What makes a binder better against a phage protein from Veillonella: questions and answers

The target is a phage protein from Veillonella, and the sequence shown may be only one domain of it.

Target sequence: MKKIECNYFGQGQYIYFNISRLAQLEQAIGVKAMELITTVPGLTELLHAFSIGLAHEQRQTPNWYANRIDELLEEGVTFDELSTVVLKALIGSGLLGKKAYAMAFPDEAVESDNEEVKN

Starting binder sequence: MSKEKKEELFELKIMLIYAILAFRADAQKIARELKKEGGSDEEIKKEIKEELPDFIELIESLYDEIEEKKKQ

Computed backbone of the complex, before any changes:
Amino acid sequence: MKKIECNYFGQGQYIYFNISRLAQLEQAIGVKAMELITTVPGLTELLHAFSIGLAHEQRQTPNWYANRIDELLEEGVTFDELSTVVLKALIGSGLLGKKAYAMAFPDEAVESDNEEVKN
Amino acid sequence: MSKEKKEELFELKIMLIYAILAFRADAQKIARELKKEGGSDEEIKKEIKEELPDFIELIESLYDEIEEKKKQ
């Protein structure tokens, strides 16, 4: 999985999803994680995604994140910015497969080419 | 079209949505941050234009993948 920089809720934080966190997210929202990304995530989905994907940074509820997002919106941060970081973390989990991952993280693909060239 | 191919095209649609959303988010962030620093409209537009190559690359990658799926 890929860790995505997320400074909205604290400096130097990273959001990510492994299989365990994807399963927790699906349980919390009652739908498959794939359905989260068919459009822009809804408010409930976004809050649970932050609560679960940032659990290693702070153990906070979806409601805590709702209050922080209220403050961020007043500062001019947009739902597009918040949704993008969650979507990028979901793609980084491998949820959409290797090709989608390579499209979102092209710099990582360069390293595999070096392994095939010995001279 | 098979069910497996429909699922793969659906995943590519999601990546298109992500690309558009990500570019929009970047443009909004650039505008907000440069306005805080007193940046001009021209400076903001220039900085947003510097994000276009990454967006175009992602769109071109999506097109190539769609065309490759058609050959299968």

Every structure and every outcome below is computed; they reflect how good an interface is predicted to look, and no experiment stands behind them.

Q: Ile17 lies on the binder's first helix, where it only grazes the target's Thr38. The first step makes the edit I17K, trading a greasy side chain for a long, positively charged one. How does the design fare?

A: It comes out ahead in the prediction, so I17K is carried forward. Lys17 still only grazes Thr38, and two contacts elsewhere disappear: the binder's Leu21 with Ser83 and its Glu65 with Met103. The contacts therefore don't explain the gain. A possible reason is that a charged side chain is more at ease than a greasy one where the target covers so little of it.

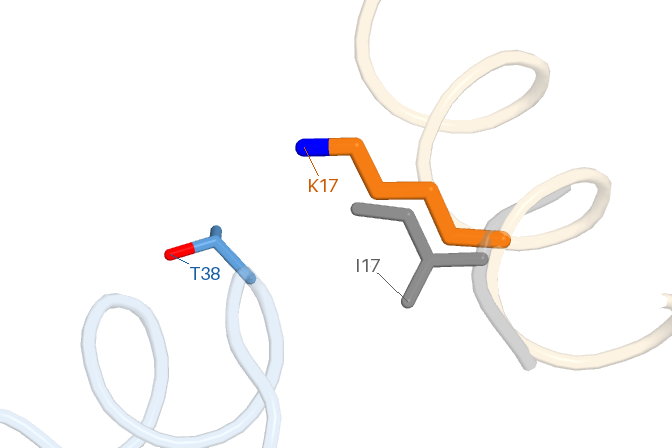
Close-up of I17K, with the old side chain in gray, the new one in orange and the target's Thr38 in blue. Only one of the repeated predictions is pictured each time, with dashes for its possible hydrogen bonds; the text counts only contacts that most of the models share.

Q: Met15, on the first helix, sits against the target's Ile91, Ala100, Met103 and Ala104. Leu58, on the second helix, lightly touches Met103. What follows from M15D/L58V, which puts an acid at the first position and trims the second?

A: The design falls far behind the running best in the prediction, and neither edit is kept. The model no longer places either new side chain with confidence, so there are no new contacts to read. Asp15 would bring a negative charge to a greasy patch, which probably hurts, but the two edits were not tested apart.

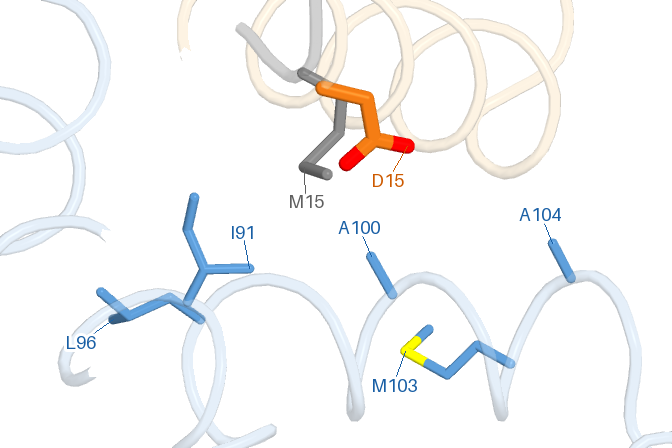
Close-up of M15D beside the target's Ile91, Leu96, Ala100, Met103 and Ala104.

Q: Glu8, near the start of the first helix, forms a salt bridge with the target's Lys99. Ala22, further along, just reaches Thr84. What does E8S/A22L do?

A: This pair comes out behind, and the running best stands. Ser8 keeps no lasting contact with the target, while Leu22 only brushes Thr84 and Lys88. Tyr18, Leu21 and Arg24 of the binder each gain a contact, but Glu11 loses Leu96. Losing the opposite-charge pairing with Lys99 may be part of the cost, though the step cannot separate it from the larger residue at 22.

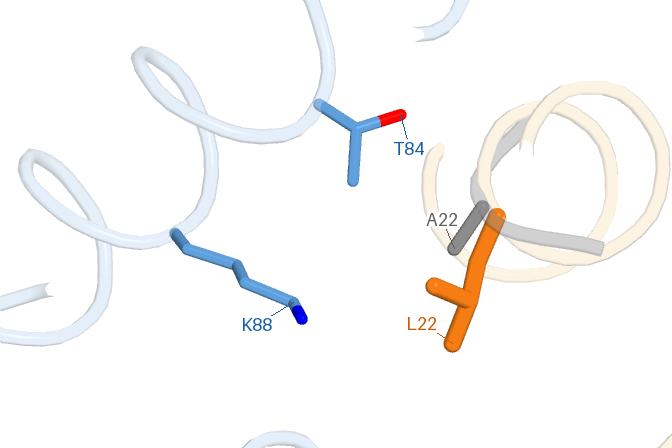
Close-up of A22L with the target's Thr84 and Lys88.

Q: Ala25, midway along the first helix, rests against the target's Asp80 and Glu81. A25V adds a little greasy bulk. Does that change the ranking?

A: Hardly: the two designs are level in the prediction, and Ala25 stays. Val25 meets the same two acids. Elsewhere, the binder's Glu11 moves from Leu96 to Gly97 and Lys99 and hydrogen-bonds to the backbone of Lys98, while Ile14 loses Thr38 and Arg32 loses its packing on Gly76. The small increase in size seems to be tolerated.

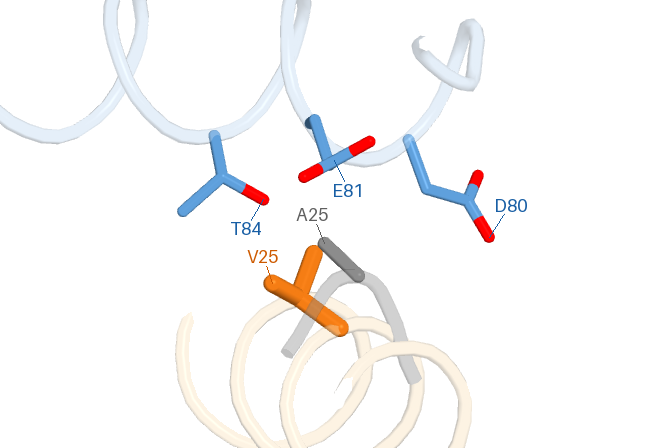
Close-up of A25V with the target's Asp80, Glu81 and Thr84.

Q: Now take the same Ala25, beside the same Asp80 and Glu81, and make A25K instead. Does a positive charge next to two acids help?

A: No, this version ranks behind the running best and is dropped. Lys25 lies against Glu81 and Thr84, no longer against Asp80, and no salt bridge appears. The shifts elsewhere match those seen with valine, which came out level, so they don't account for the drop. The contacts leave the reason open; opposite charges nearby are evidently not enough here.

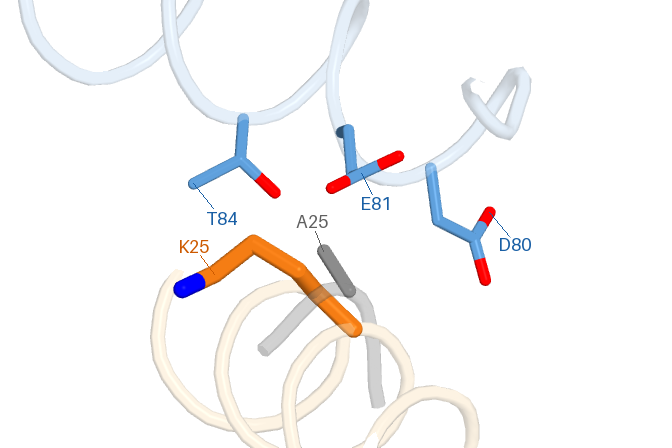
Close-up of A25K with the target's Asp80, Glu81 and Thr84.

Q: Lys29, one turn further along the first helix, comes only marginally near the target's Glu81. K29R swaps one positive side chain for another. What is the result?

A: There is next to no difference in the prediction, and Lys29 is retained. Arg29 is just as marginal a neighbor of Glu81. With the charge unchanged and the contact equally thin, a level result is unsurprising.

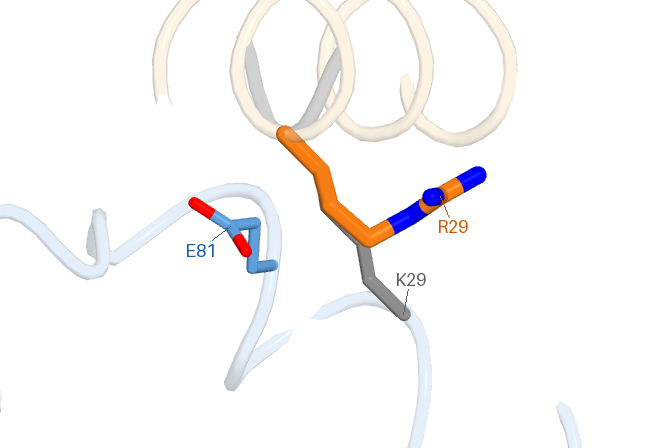
Close-up of K29R with the target's Glu81.

Q: Ala19, on the first helix, has no lasting contact with the target, while nearby Leu21 leans on Asp80. What happens with A19F/L21I?

A: The pair comes out ahead, and both edits join the running best. Phe19 now packs against the target's Met103, and Ile21 sits on Val40 in place of Asp80; the binder's Arg24 picks up packing on Asp80. A plausible reason is the added greasy contact on both sides, but the step doesn't show how much each edit contributes.

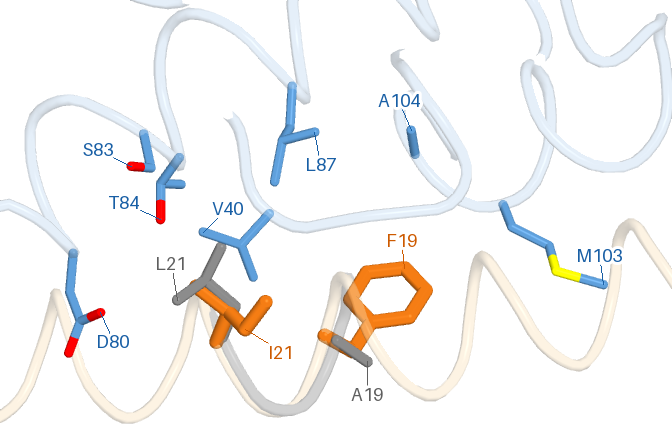
Close-up of L21I and A19F with the target's Val40, Asp80, Ser83, Thr84, Leu87, Met103 and Ala104.

Q: Ala22 just reaches Thr84, and Lys29 just reaches Glu81. What does A22L/K29L, with leucine at both positions, do to the new running best?

A: It drops the design far behind in the prediction, and both edits are discarded. Leu22 does press more fully on Thr84, and the binder's Glu65 gains Met103, yet Leu29 merely skims Glu81. Removing a positive charge near an acid could be harmful, but the larger residue at 22 changed in the same step, so the blame stays shared.

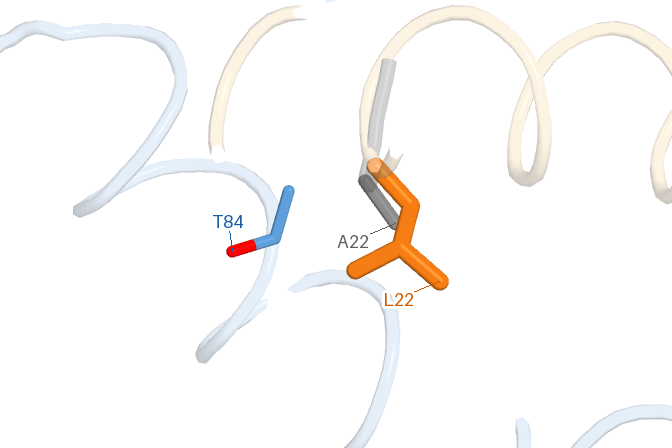
Close-up of A22L with the target's Thr84.

Q: Phe10 packs against the target's Met34 and Thr38, and Ile21 against Val40. F10H/I21Y makes the first more polar and the second larger and aromatic. Does the design gain?

A: It comes out behind, and the running best keeps Phe10 and Ile21. Tyr21 reaches Val40, Asp80, Ser83 and Leu87 and hydrogen-bonds to Asp80, while His10 only skims Thr38 and Arg24 loses its packing on Asp80. The weaker greasy contact at 10 may outweigh the gains at 21, though the pair was never split.

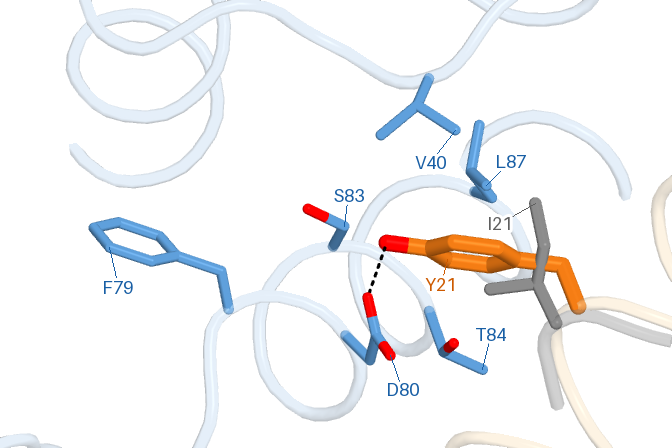
Close-up of I21Y with the target's Val40, Phe79, Asp80, Ser83, Thr84 and Leu87.

Q: Arg32, near the end of the first helix, hydrogen-bonds to the backbone of the target's Gly76, packs on Gly76 and Val77, and forms a salt bridge with Glu81. Glu65, on the second helix, pairs with Lys99. What does R32I/E65D lead to?

A: It leads to a design far behind the running best in the prediction, so neither edit stays. Neither new residue is placed confidently. Isoleucine cannot replace arginine's charge or hydrogen bond, a likely source of trouble, but the shortened acid at 65 came along with it and may matter too.

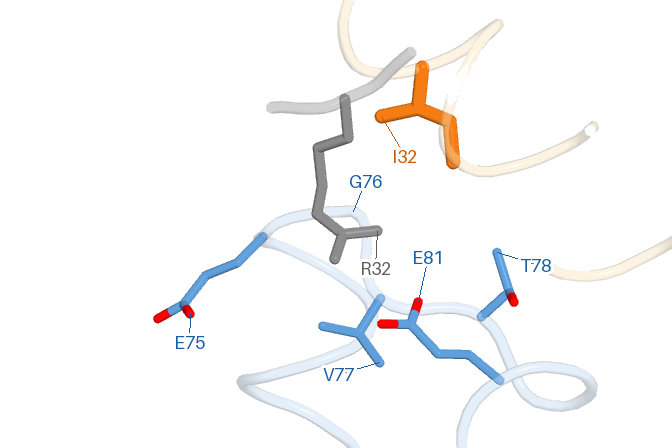
Close-up of R32I with the target's Glu75, Gly76, Val77, Thr78 and Glu81.

Q: Lys17, carried forward from the first step, has only a light touch on Thr38. How does K17L, a return to a greasy residue, compare?

A: It comes out behind, and Lys17 remains. Leu17 packs on the target's Thr39, so it gains contact while losing rank. That fits the earlier inference that a charged residue suits this lightly covered position better than a greasy one.

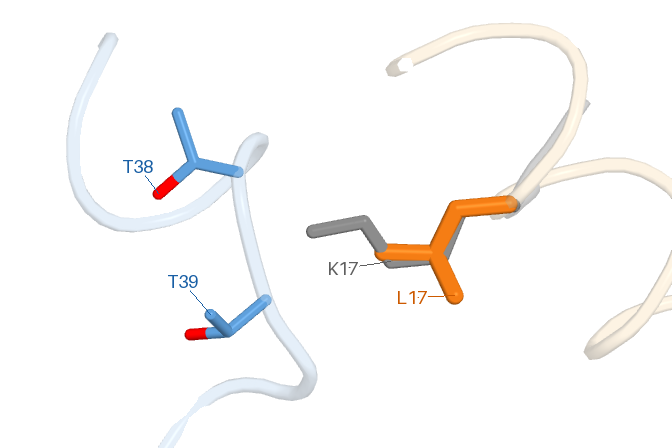
Close-up of K17L with the target's Thr38 and Thr39.

Q: Tyr18, on the first helix, lies across the target's Leu87, Lys88 and Ile91. Y18G removes its whole side chain. How much does this single edit matter?

A: A great deal: the design falls far behind in the prediction, and Tyr18 is kept. The model has no trustworthy placement for Gly18. Since this edit was made alone, the drop belongs to it, most likely because the aromatic ring and its contacts are gone.

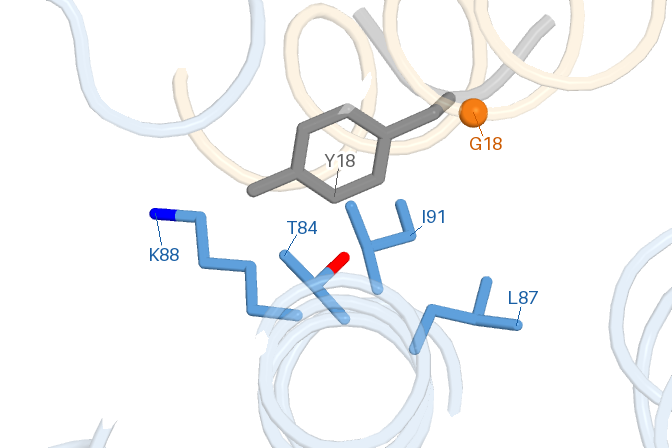
Close-up of Y18G with the target's Thr84, Leu87, Lys88 and Ile91.

Q: Glu11, on the first helix, rests against the target's Leu96, with lysines close by. E11F exchanges the acid for a large aromatic ring. Is that an improvement?

A: Not in the prediction, where it ranks behind the running best and is set aside. Phe11 packs on Lys99, Ala100 and Met103, more residues than Glu11 touched. The likely cost is a lost negative charge near the target's positive Lys98 and Lys99.

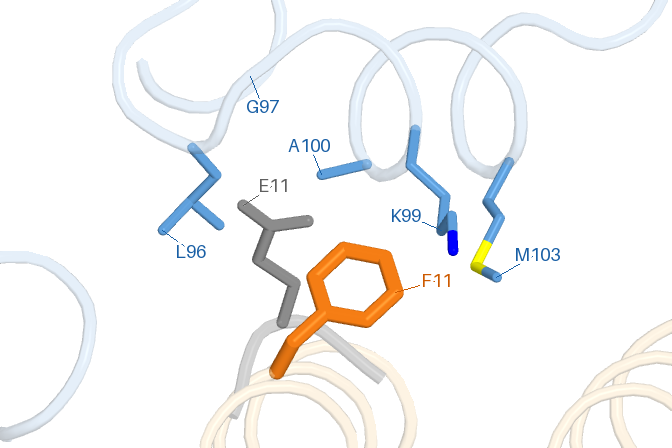
Close-up of E11F with the target's Leu96, Gly97, Lys99, Ala100 and Met103.

Q: Lys29 grazes Glu81, and Lys36, at the far end of the first helix, grazes Glu75. What does K29M/K36F do, given that it removes both positive charges?

A: The design comes out behind, and both lysines stay. Met29 touches Glu81 no more than before, Phe36 finds no lasting contact, and Arg24 loses its packing on Asp80. Giving up positive charge near target acids is a reasonable explanation, shared between the two edits.

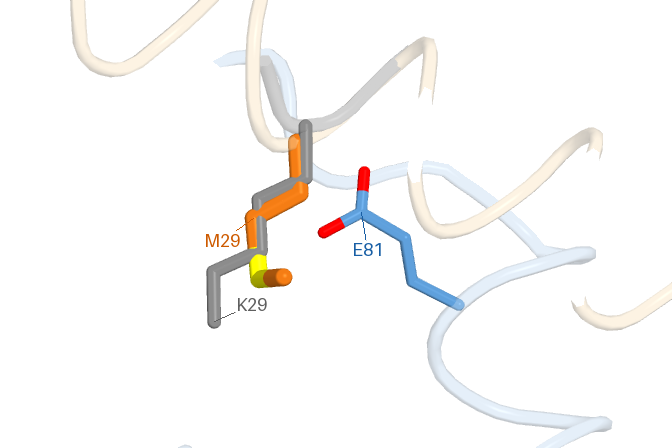
Close-up of K29M with the target's Glu81.

Q: Gln28, on the first helix, hydrogen-bonds to the target's Thr78 and Asp80 and packs on Thr78. Asp64, on the second helix, has no lasting contact. What does Q28A/D64A, two cuts down to alanine, bring?

A: It ranks ahead of the running best, and both edits are carried forward. Ala28 keeps the packing on Thr78 but gives up both hydrogen bonds, and Ala64 touches nothing, as before. The contacts don't explain this gain, nor can it be assigned to either edit; they show only that those hydrogen bonds are not essential to a good prediction.

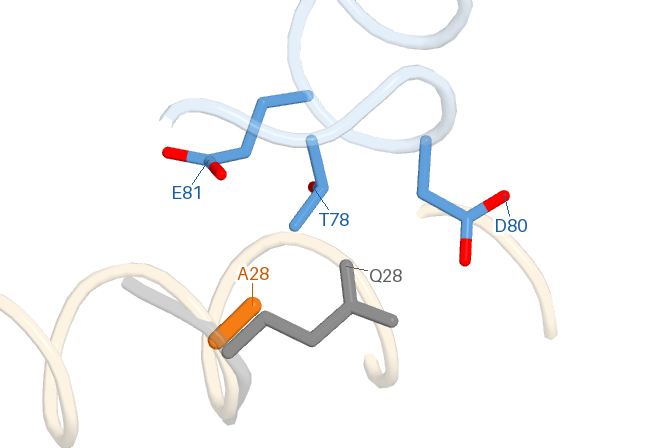
Close-up of Q28A with the target's Thr78, Asp80 and Glu81.

Q: In the updated running best, Lys17 hydrogen-bonds to the backbone of Thr38, and Lys29 still grazes Glu81. What does K17V/K29F do?

A: It puts the design far behind in the prediction, and the lysines are retained. Val17 packs on Thr38 and Thr39, and Phe29 barely meets Glu81. The binder's Glu11 gains packing on Gly97 and hydrogen bonds to the backbone of Lys99 and Ala100, without rescuing the ranking. Two positive charges vanish together, which may be the cause, but the step cannot say which one counts more.

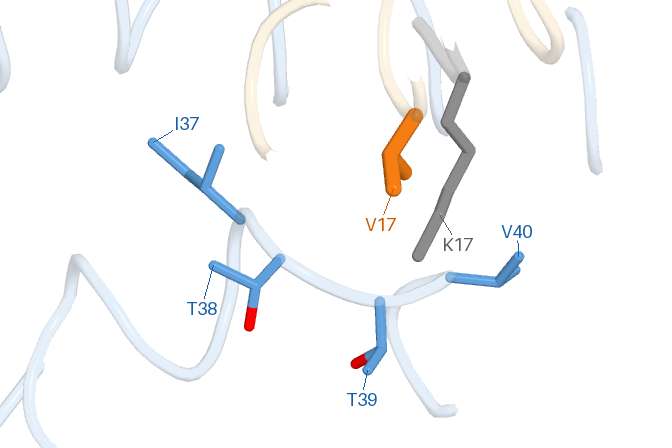
Close-up of K17V with the target's Ile37, Thr38, Thr39 and Val40.

Q: Tyr18 packs on Leu87, Lys88 and Ile91, and Glu37, beyond the contact area, touches nothing lasting. What does Y18F/E37K change?

A: Almost nothing: the prediction puts it level with the running best, which stays as it was. Phe18 packs on the same three residues, and Lys37 is as free of contact as Glu37. Beside the large drop with glycine, this suggests that the ring matters more than tyrosine's hydroxyl.

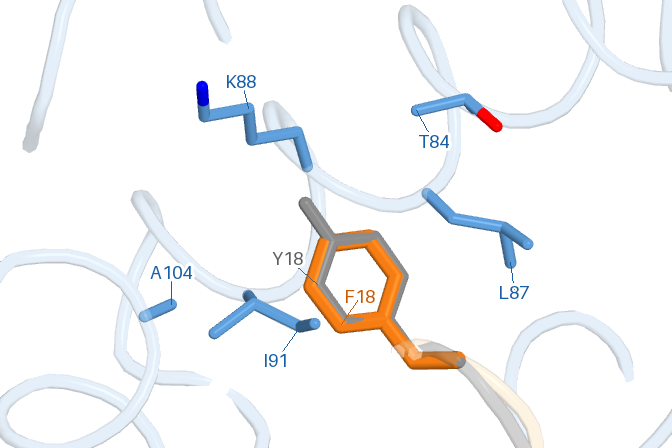
Close-up of Y18F with the target's Thr84, Leu87, Lys88, Ile91 and Ala104.

The overall best is therefore the starting binder plus I17K, A19F, L21I, Q28A and D64A, and it is predicted to rank far better than the start.

Final binder sequence: MSKEKKEELFELKIMLKYFIIAFRADAAKIARELKKEGGSDEEIKKEIKEELPDFIELIESLYAEIEEKKKQ

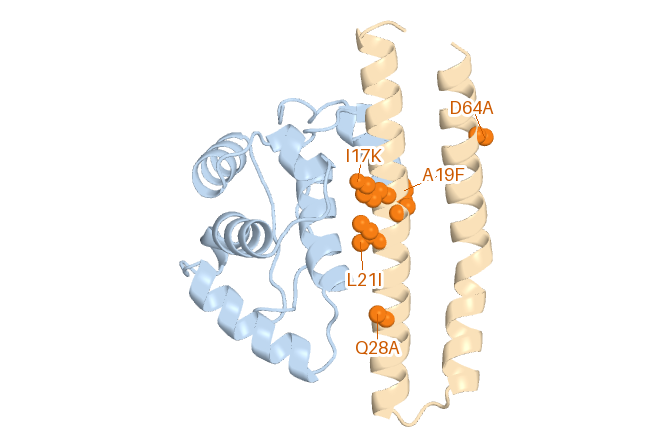
The whole final complex, with the target in pale blue, the binder in pale orange and the side chains that differ from the start as orange spheres.

What does this target want from a binder? The predictions favor a first helix that carries most of the interface, with a greasy, aromatic-rich face. Position 18 needs an aromatic ring against Leu87, Lys88 and Ile91; tyrosine and phenylalanine look equivalent, and glycine is very costly. Met15, over Ile91, Ala100 and Met103, and Phe10, on Thr38, are best left greasy, though their replacements were tested only in pairs. Phe19 on Met103 and Ile21 arrived together in a step that came out ahead.

Around that face, the predictions favor charges opposite to the target's. Glu11 does better than phenylalanine near Lys98 and Lys99, and Glu65 pairs with Lys99. Arg32 answers Glu81 and the backbone of Gly76; its loss was tested only alongside a change at 65. Lysine or arginine suits position 29, near Glu81, while every greasy replacement there came in a losing pair. At 17, lysine beats isoleucine and leucine, even though leucine makes more contact.

Small residues suit 25, where alanine and valine are level and lysine falls behind. Alanine also serves at 28, though it came with D64A, and leucine at 22 appeared only in pairs that lost. The things to avoid are an acid in the greasy patch, greasy residues at the charged edge, and the assumption that more contacts, or an opposite charge nearby, must mean a better prediction.